The target, a GNAT family N-acetyltransferase from Clostridium: MTTFYSLFLEFPELETERFILRQVNVKDINDLYELYSDASSLQYQQSEAMTNIDQAKKTVIAFLNGYASKKFIRWCIADKNSDKIVGVIALHSFDLINSKAEIGYMLNSNYLMHNIMTECAKVILNFAFNQAGFSKIEASIHPDNLRSINLVQKLGFKKELLLKNISFNFKTGIFEDRVIFGLYKAVPLGS

The starting design, a 63-residue minibinder: MSDFDFLFDEEYIKDMFGWIKDPELFELMKHFIKNIEDVSDEELDKLAKLIRKEQKEQAKEEE

Predicted complex (target, then binder):
């Protein structure tokens, strides 16, 4: 058996010092709306901000369906004390032939500067390498997103590629560059 | 583009929901997406349970 398919038998809830990393719940609709309706949280994303709470209802369905269909594992970052969702972090773009996945994340702009995403990403990366069995995790980052670049570099990621005009931004109507960063599972001596 | 923006495209719906074998659940997913403004939180919670049930049933068949 592969460890990959076992990830979809039961949602792999994880824990950090301050947060529970858990599956989306219907009670999260208002917090997800707050996250996705804030244009500053979406500055380097390619979709428009939400303008309607019903869009957050659809997001709950999308998160549940993406997990059920094995397209991604997307964790809501829930504060241990309040259960407020302050962000999302995901593993997606699974490549089982090459044993790699991509990590992506978004944080509520009111919660920046608290090392939240660093704390959560460390737990997700440990899970990805040691429980999910991936050999490599990639991050695809807008070249001007210095906050995200600094975060992944602090986590040990190395820049691997600059891909020119590879990603269409539906807000601006233009193709954008992406910087690809990689992090590898530690290999045993003699590999 | 967010996962949300693609939920209305018929090809996207087939791609995203094509894993569903239960035709009643498949039609319910389509109905909820098309009529989301009329869907209560209670109905969404029921849908979440149905999605998990279908996923679990398929996992048994894959054993």
């Amino acid at each position: 058996m592969t460890t990959f398919y076992s990830l979809f038998l039961e949602f792999p809830e994880l824990e950090t010092e301050r947060f529970i990393l858990r599956q989306v719940n219907v009670k999260d609709i208002n917090d997800l709306y707050e996250l996705y309706s804030d244009a500053s949280s979406l500055q380097y994303q390619q979709s428009e901000a939400m303008t309607n709470i019903d869009q957050a209802k659809k997001t709950v369905i999308a998160f549940l369906n993406g997990y059920a269909s094995k397209k991604f594992i997307r964790w809501c970052i829930a504060d241990k004390n309040s259960d407020k969702i302050v962000g999302v972090i995901a593993l997606h773009s699974f490549d089982l032939i090459n044993s790699k996945a991509e990590i992506g994340y978004m944080l509520n702009s009111n919660y920046l500067m608290h090392n939240i995403m660093t704390e959560c990403a460390k737990v997700i990366l440990n899970f990805a390498f040691n429980q999910a069995g991936f050999s490599k995790i990639e991050a695809s980052i807008h070249p001007d997103n210095l906050r995200s670049i600094n975060l992944v570099q602090k986590l040990g990621f190395k820049k691997e590629l600059l891909l020119k005009n590879i990603s269409f931004n539906f807000k601006t109507g233009i193709f954008e560059d992406r910087v690809i960063f990689g992090l590898y599972k530690a290999v045993p001596l003699g590999s | 583009m967010s996962d949300f923006d693609f939920l209305f495209d018929e090809e996207y719906i087939k791609d995203m929901f094509g894993w569903i074998k239960d035709p009643e659940l498949f039609e319910l997913m389509k109905h909820f997406i098309k009529n989301i403004e009329d869907v209560s939180d209670e109905e969404l919670d029921k849908l979440a349970k149905l999605i998990r049930k279908e996923q679990k049933e398929q996992a048994k068949e894959e054993e």

The site centred on the target helix carrying Lys57, Lys58, Ile61 and Asn65. The binder's Met29, Ile33, Leu44 and Leu47 gathered around Ile61, its Ile36 lay against both lysines, and its Trp19 hydrogen-bonded to Asn65. Nothing here was measured experimentally; structures and binding effects alike are computational predictions.

## Design 1

With Met1 to Phe, Phe4 to Tyr, Leu7 to Met and Leu47 to Gln, the binder lost predicted affinity relative to the start. Leu47 had rested on target Ile61, whereas the glutamine found no lasting partner. The pose shifted, and binder Met29 also left Ile61. Removing hydrophobic cover there was a plausible cost, though no mutation was tested alone.

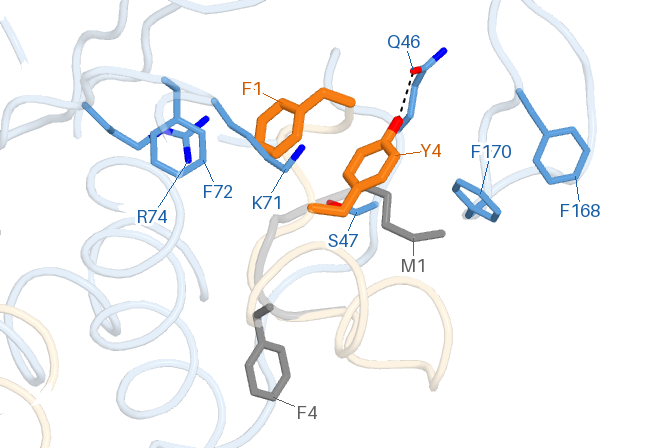
Met1 to Phe and Phe4 to Tyr near target Ser47 and Arg74, with the old binder overlaid on the new pose, old side chains gray, new ones orange and target residues blue. In every panel, a dashed line is a polar contact in that particular model; a bond that most other predictions lack is treated as absent in the text.

## Design 2

The Ala48 to Val variant, set against the starting design, was a stronger predicted binder. Alanine had only grazed target Leu64; valine packed against it, probably filling a small hydrophobic gap. Further along the helix, binder Arg52 added hydrogen bonds to target Asn25 and the Val24 backbone, and binder Ala59 reached target Leu9. This became the best design so far.

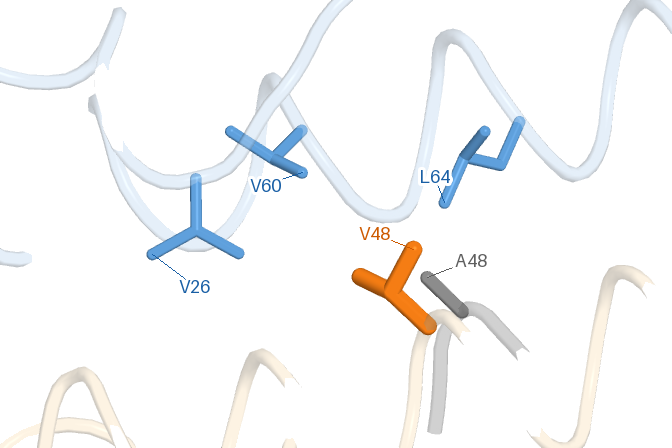
Ala48 to Val beside target Val26, Val60 and Leu64.

## Design 3

There was reason to expect much weaker binding from Asp5 to Tyr, Leu47 to Ile, Val48 to Leu and Arg52 to Tyr. Leu48 spread across target Val60, Ile61 and Leu64, but position 47 let go of Ile61, and Tyr52 kept none of arginine's hydrogen bonds to target Gln23, Val24 and Asn25. Those losses apparently outweighed the extra packing, and the set was dropped.

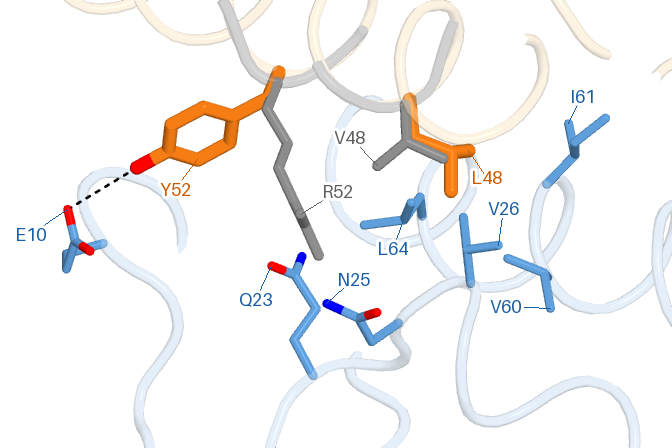
Val48 to Leu and Arg52 to Tyr with target Gln23, Asn25, Ile61 and Leu64.

## Design 4

As a result of Asp3 to Tyr, predicted affinity was neither gained nor lost. The aspartate had only brushed target Arg74, while tyrosine lay against target Ser47 and Phe170 and made a backbone hydrogen bond to Glu48. The added contacts brought no evident benefit, so Asp3 stayed.

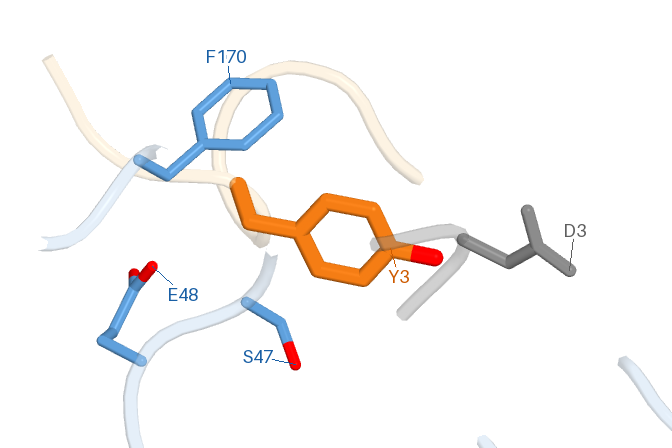
Asp3 to Tyr near target Ser47, Glu48 and Phe170, with the old binder overlaid on the new pose.

## Design 5

The Phe17 to Tyr variant was modelled as roughly equivalent to the best design so far. Either ring sat against target Ile61 and Asn65, and the added hydroxyl found no hydrogen bond across the interface. The mutation was not kept.

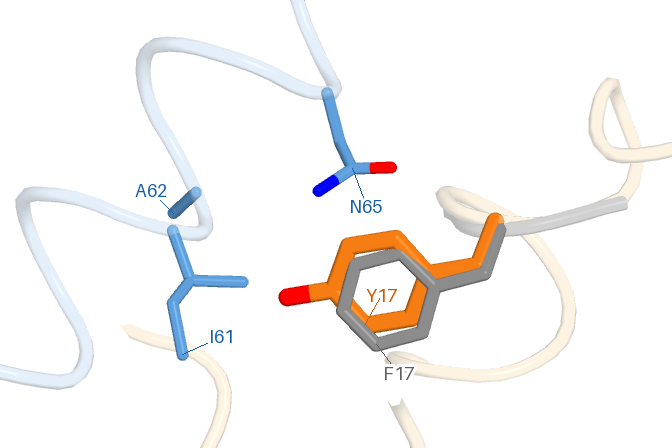
Phe17 to Tyr beside target Ile61, Ala62 and Asn65.

## Design 6

Together, Leu7 to Glu, Ile36 to Asn, Glu37 to Val and Ile51 to Leu were expected to weaken binding greatly. Ile36, in the binder's third helix, had packed against target Asp54, Lys57 and Lys58; asparagine offered only a hydrogen bond to Lys58. The pose moved, and binder Ile33 left target Ile61. Lysine's long carbon stem can suit a hydrophobic partner, which may explain part of the loss. None was retained.

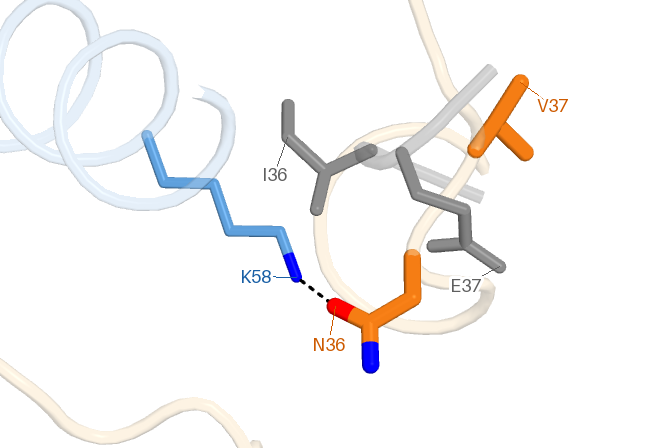
Ile36 to Asn and Glu37 to Val near target Lys58, with the old binder overlaid on the new pose.

## Design 7

Phe8 to Val in the binder left predicted affinity about unchanged. The smaller loop residue no longer reached target Lys58, suggesting that this contact had contributed little. Phenylalanine remained.

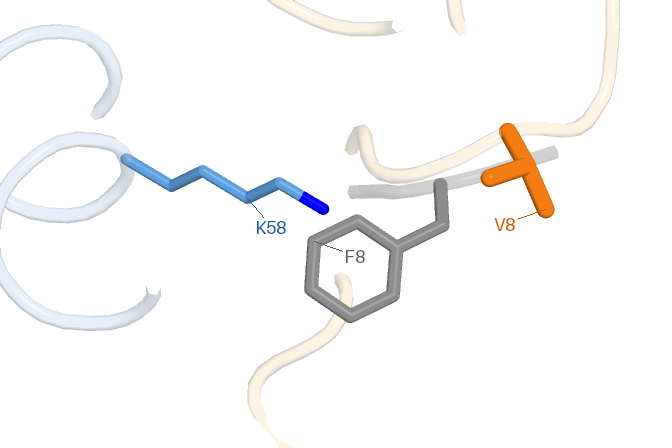
Binder Phe8 to Val near target Lys58.

## Design 8

The variant with Ser2 to Ala, Asp3 to Gly, Phe4 to Tyr and Ile33 to Asn was a weaker predicted binder than the best design so far. Tyr4 kept contact with target Met50 and hydrogen-bonded to the Glu48 backbone, but Asn33 gave up isoleucine's packing against target Ile61. A polar residue in that hydrophobic cluster was again a likely, though unproven, cause. The set was discarded.

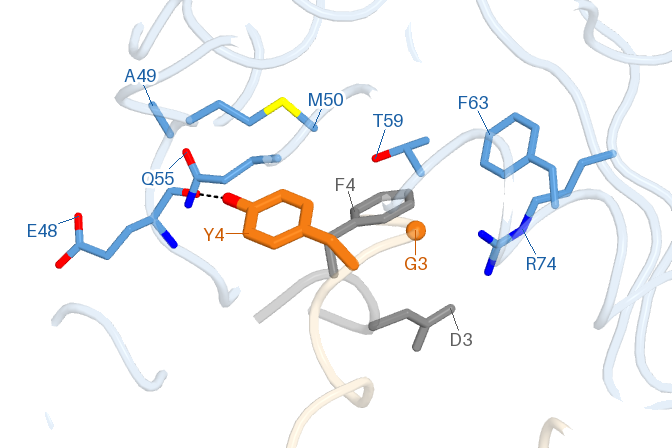
Phe4 to Tyr and Asp3 to Gly near target Glu48, Met50 and Arg74.

## Design 9

There was reason to expect far weaker binding from Ser2 to Tyr, Phe17 to Ile, Ile36 to Gln and Ile51 to Tyr. Tyr51 engaged target Leu64 and Ala68, but binder positions 17 and 36 nearly lost touch with the target helix. In the shifted pose, binder Ile33 left target Ile61, and binder Asp38 approached the like charge of target Asp54. Lost packing and repulsion may both have mattered; nothing was carried forward.

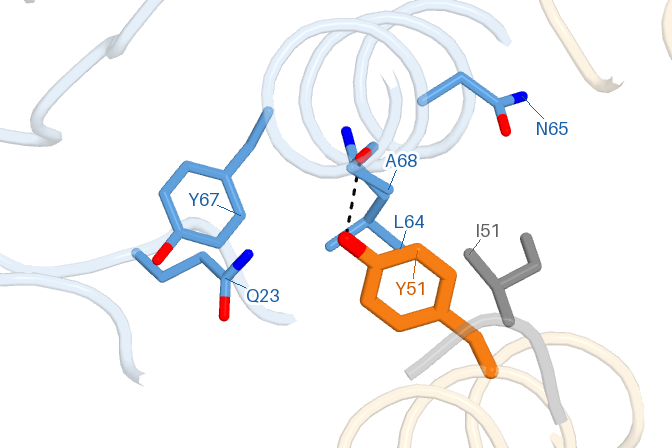
Ile51 to Tyr beside target Leu64, Asn65 and Ala68.

## Design 10

With Asp3 to Gly, Phe6 to Ile, Ile33 to Val and Glu37 to Gln, computed affinity stayed about level. Gly3 made a backbone hydrogen bond to target Gln45, and Val33 still rested on target Ile61. Position 33 thus seemed to tolerate a smaller side chain that remained hydrophobic. The best design so far stood.

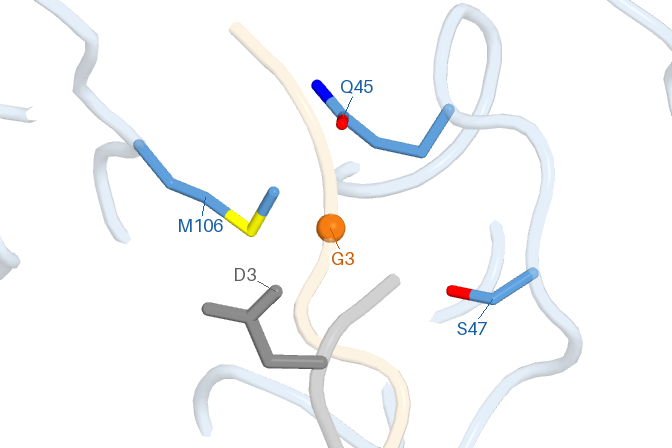
Asp3 to Gly near target Gln45, Ser47 and Met106, with the old binder overlaid on the new pose.

## Design 11

The variant carrying Met1 to Pro, Phe4 to Tyr, Ile20 to Glu and Lys60 to Arg was predicted to be a much weaker binder. Position 4 traded target Tyr36 and Met50 for Ser47, and the unmutated binder Trp19 lost its hold on target Asn65, Ala68 and Ser69. Ile20 had scarcely met the target, but a charge there may have unsettled the tryptophan's loop. These mutations were set aside.

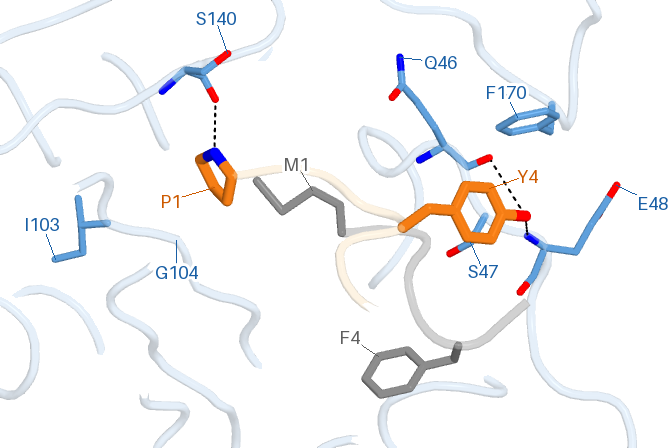
Phe4 to Tyr and Met1 to Pro near target Ser47, Glu48 and Phe170, with the old binder overlaid on the new pose.

## Design 12

Leu44 to Tyr was expected to make binding weaker. Tyrosine kept leucine's contacts with target Val26, Lys57 and Ile61, adding Ile29 and a hydrogen bond to the Lys57 backbone. However, binder Ile33, Val39 and Asp41 lost their contacts with target Ile61, Lys57 and Val26, respectively. The larger ring probably displaced its neighbours, and Leu44 was retained.

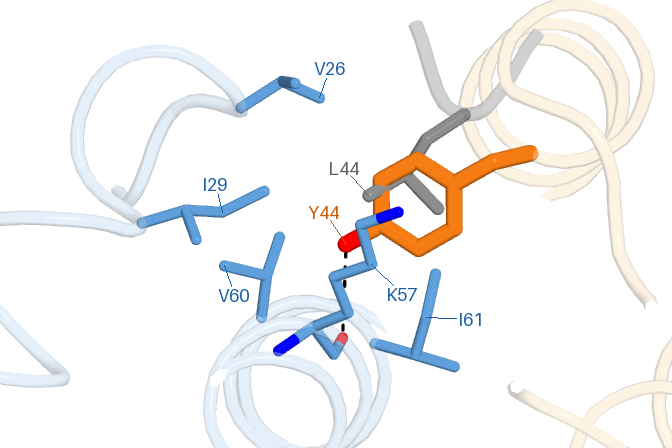
Leu44 to Tyr among target Val26, Ile29, Lys57 and Ile61.

## Design 13

As a result of Lys60 to Leu, predicted affinity was essentially unchanged. Near the end of the binder's fourth helix, either side chain merely skimmed target Leu9, so its chemistry probably mattered little. Lysine stayed.

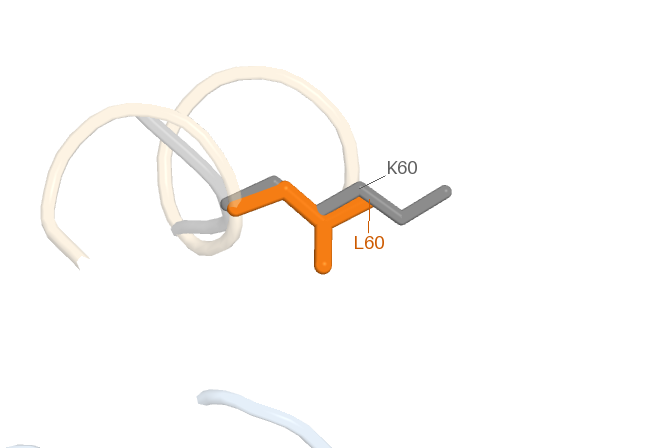
Lys60 to Leu, with no target residue close enough to draw.

## Design 14

The Phe17 to Leu variant, set against the best design so far, was a stronger predicted binder. Leucine, in the second helix, kept contact with target Asn65 but gave up Ile61, which hardly explained a gain. The benefit may have come from a resettled N-terminal segment: binder Leu7 now met target Arg74, binder Phe8 met target Met50 and Gln55, and binder Asp3 formed a salt bridge with Arg74. Leu17 was carried forward alongside Val48.

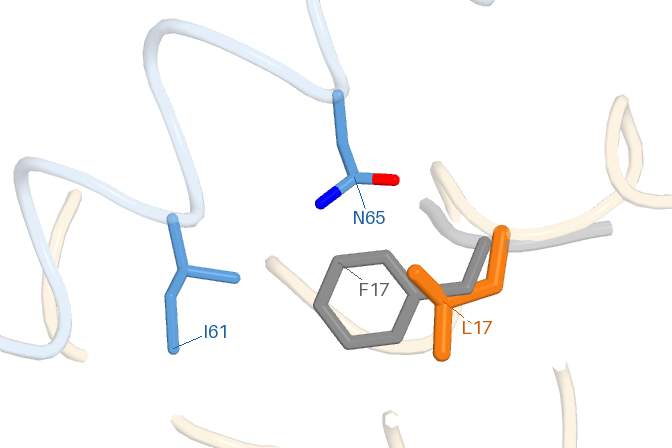
Phe17 to Leu beside target Ile61 and Asn65.

## Design 15

On this new background, there was reason to expect that Asp3 to Tyr weakened binding. Tyrosine again found target Ser47, Glu48 and Phe170, but now at the cost of a salt bridge and backbone hydrogen bond to target Arg74 and packing against His92. The pose also shifted. A once neutral mutation had apparently become costly because aspartate had more to lose, and it was rejected.

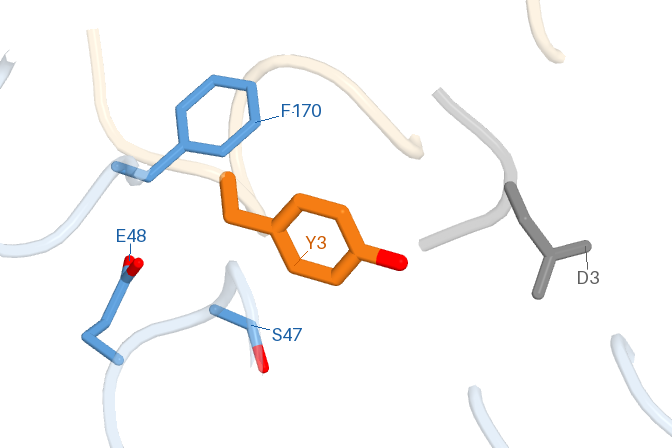
Asp3 to Tyr with target Ser47, Glu48 and Phe170, the old binder overlaid on the new pose.

## Design 16

With Asp3 to Gln, predicted affinity fell. Glutamine lay against target Ser47 and Phe170 instead of Arg74 and His92, the pose moved, and binder Phe6, Leu7 and Phe8 each lost packing. Polarity without charge seemed a poor substitute for the carboxylate, so Asp3 remained.

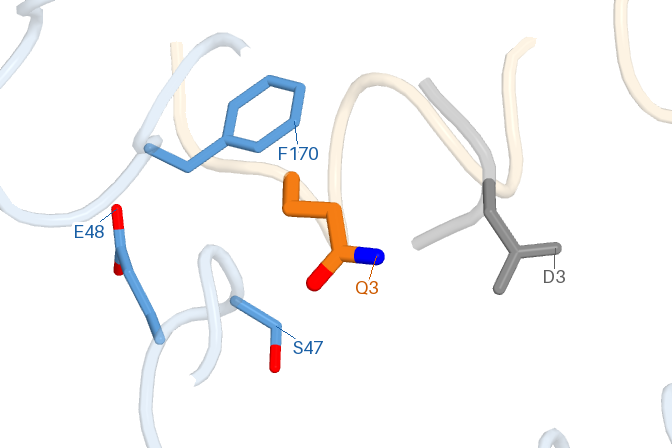
Asp3 to Gln near target Ser47, Glu48 and Phe170, with the old binder overlaid on the new pose.

## Design 17

The Asp3 to Lys variant was modelled as a weaker binder than the best design so far. Lysine made no lasting contact, consistent with a positive charge being unable to pair with target Arg74, and binder Leu7 and Phe8 lost packing too. Aspartate was again retained.

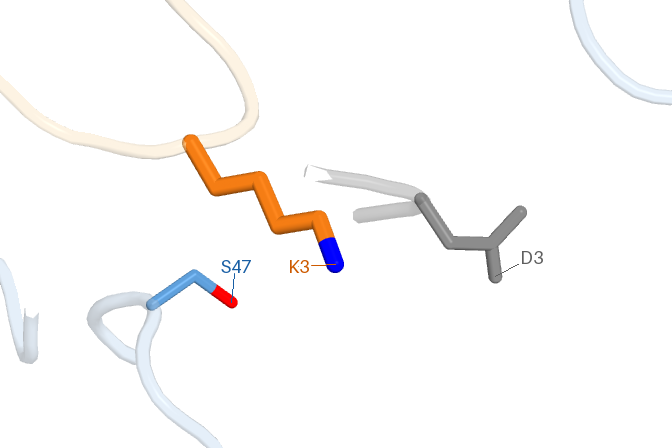
Asp3 to Lys near target Ser47, with the old binder overlaid on the new pose.

## Design 18

There was reason to expect stronger binding from Phe4 to Asn, Phe6 to Trp, Met29 to Thr and Asp41 to Tyr. Asn4 exchanged packing against target Gly104, Tyr105 and Met106 for a hydrogen bond to Arg74. Tyr41 extended its position's reach from target Val26 to Ile29 and Lys57. Trp6 kept the contact with target Phe170, and position 29 stayed marginal. The new hydrogen bond and the broader aromatic packing could each have helped, but neither was isolated. All four mutations were kept.

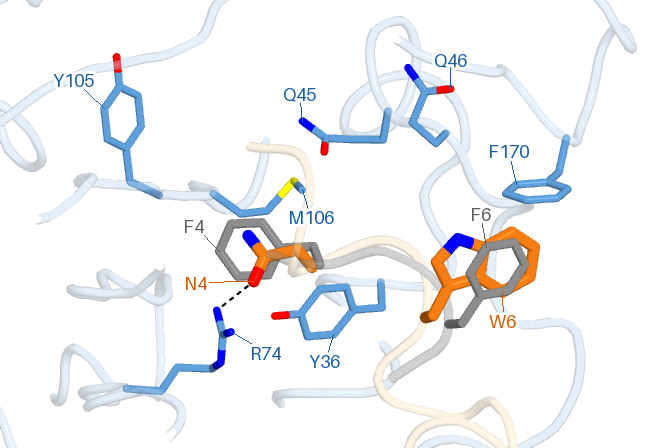
Phe4 to Asn and Phe6 to Trp near target Arg74, Tyr105 and Phe170.

## The best design

Design 18 was the best overall: MSDNDWLFDEEYIKDMLGWIKDPELFELTKHFIKNIEDVSYEELDKLVKLIRKEQKEQAKEEE

It carried Phe4 to Asn, Phe6 to Trp, Phe17 to Leu, Met29 to Thr, Asp41 to Tyr and Ala48 to Val. Its predicted binding was far better than the start's, and its interface was modelled with confidence.

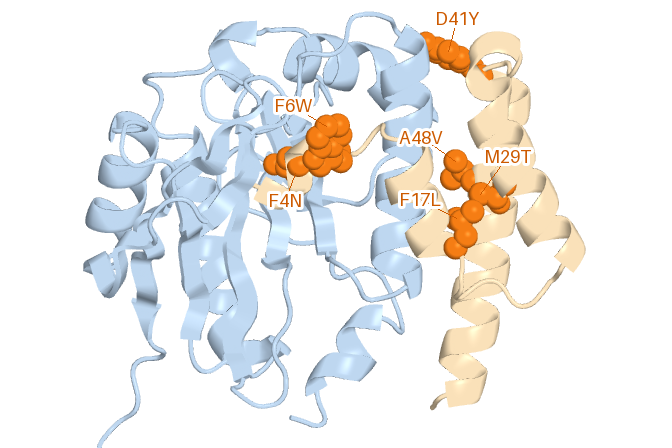
The whole final complex, with the target pale blue, the binder pale orange and side chains that differ from the start as orange spheres.

## What this target wants

The predictions favored moderately sized hydrophobic side chains along the target helix: binder Ile33, Leu44 and Leu47 around target Ile61, binder Ile36 against target Lys57 and Lys58, and binder Val48 on target Leu64. Leucine was preferred to an aromatic ring at binder position 17, while tyrosine at 41 belonged to a favorable combination.

Around that core, they favored matched polar partners: binder Trp19 with target Asn65, binder Arg52 with target residues 23 to 25, and, once Leu17 was present, a negative Asp3 with target Arg74, possibly helped by binder Asn4.

They disfavored a bulky tyrosine at binder position 44 and replacing Asp3 once its salt bridge had formed. On the less direct evidence of combined mutations, they also disfavored polar residues at 20, 33, 36 and 47, and the loss of Arg52. A side chain's new contacts seldom improved predicted binding when its neighbours lost their grip on the target helix.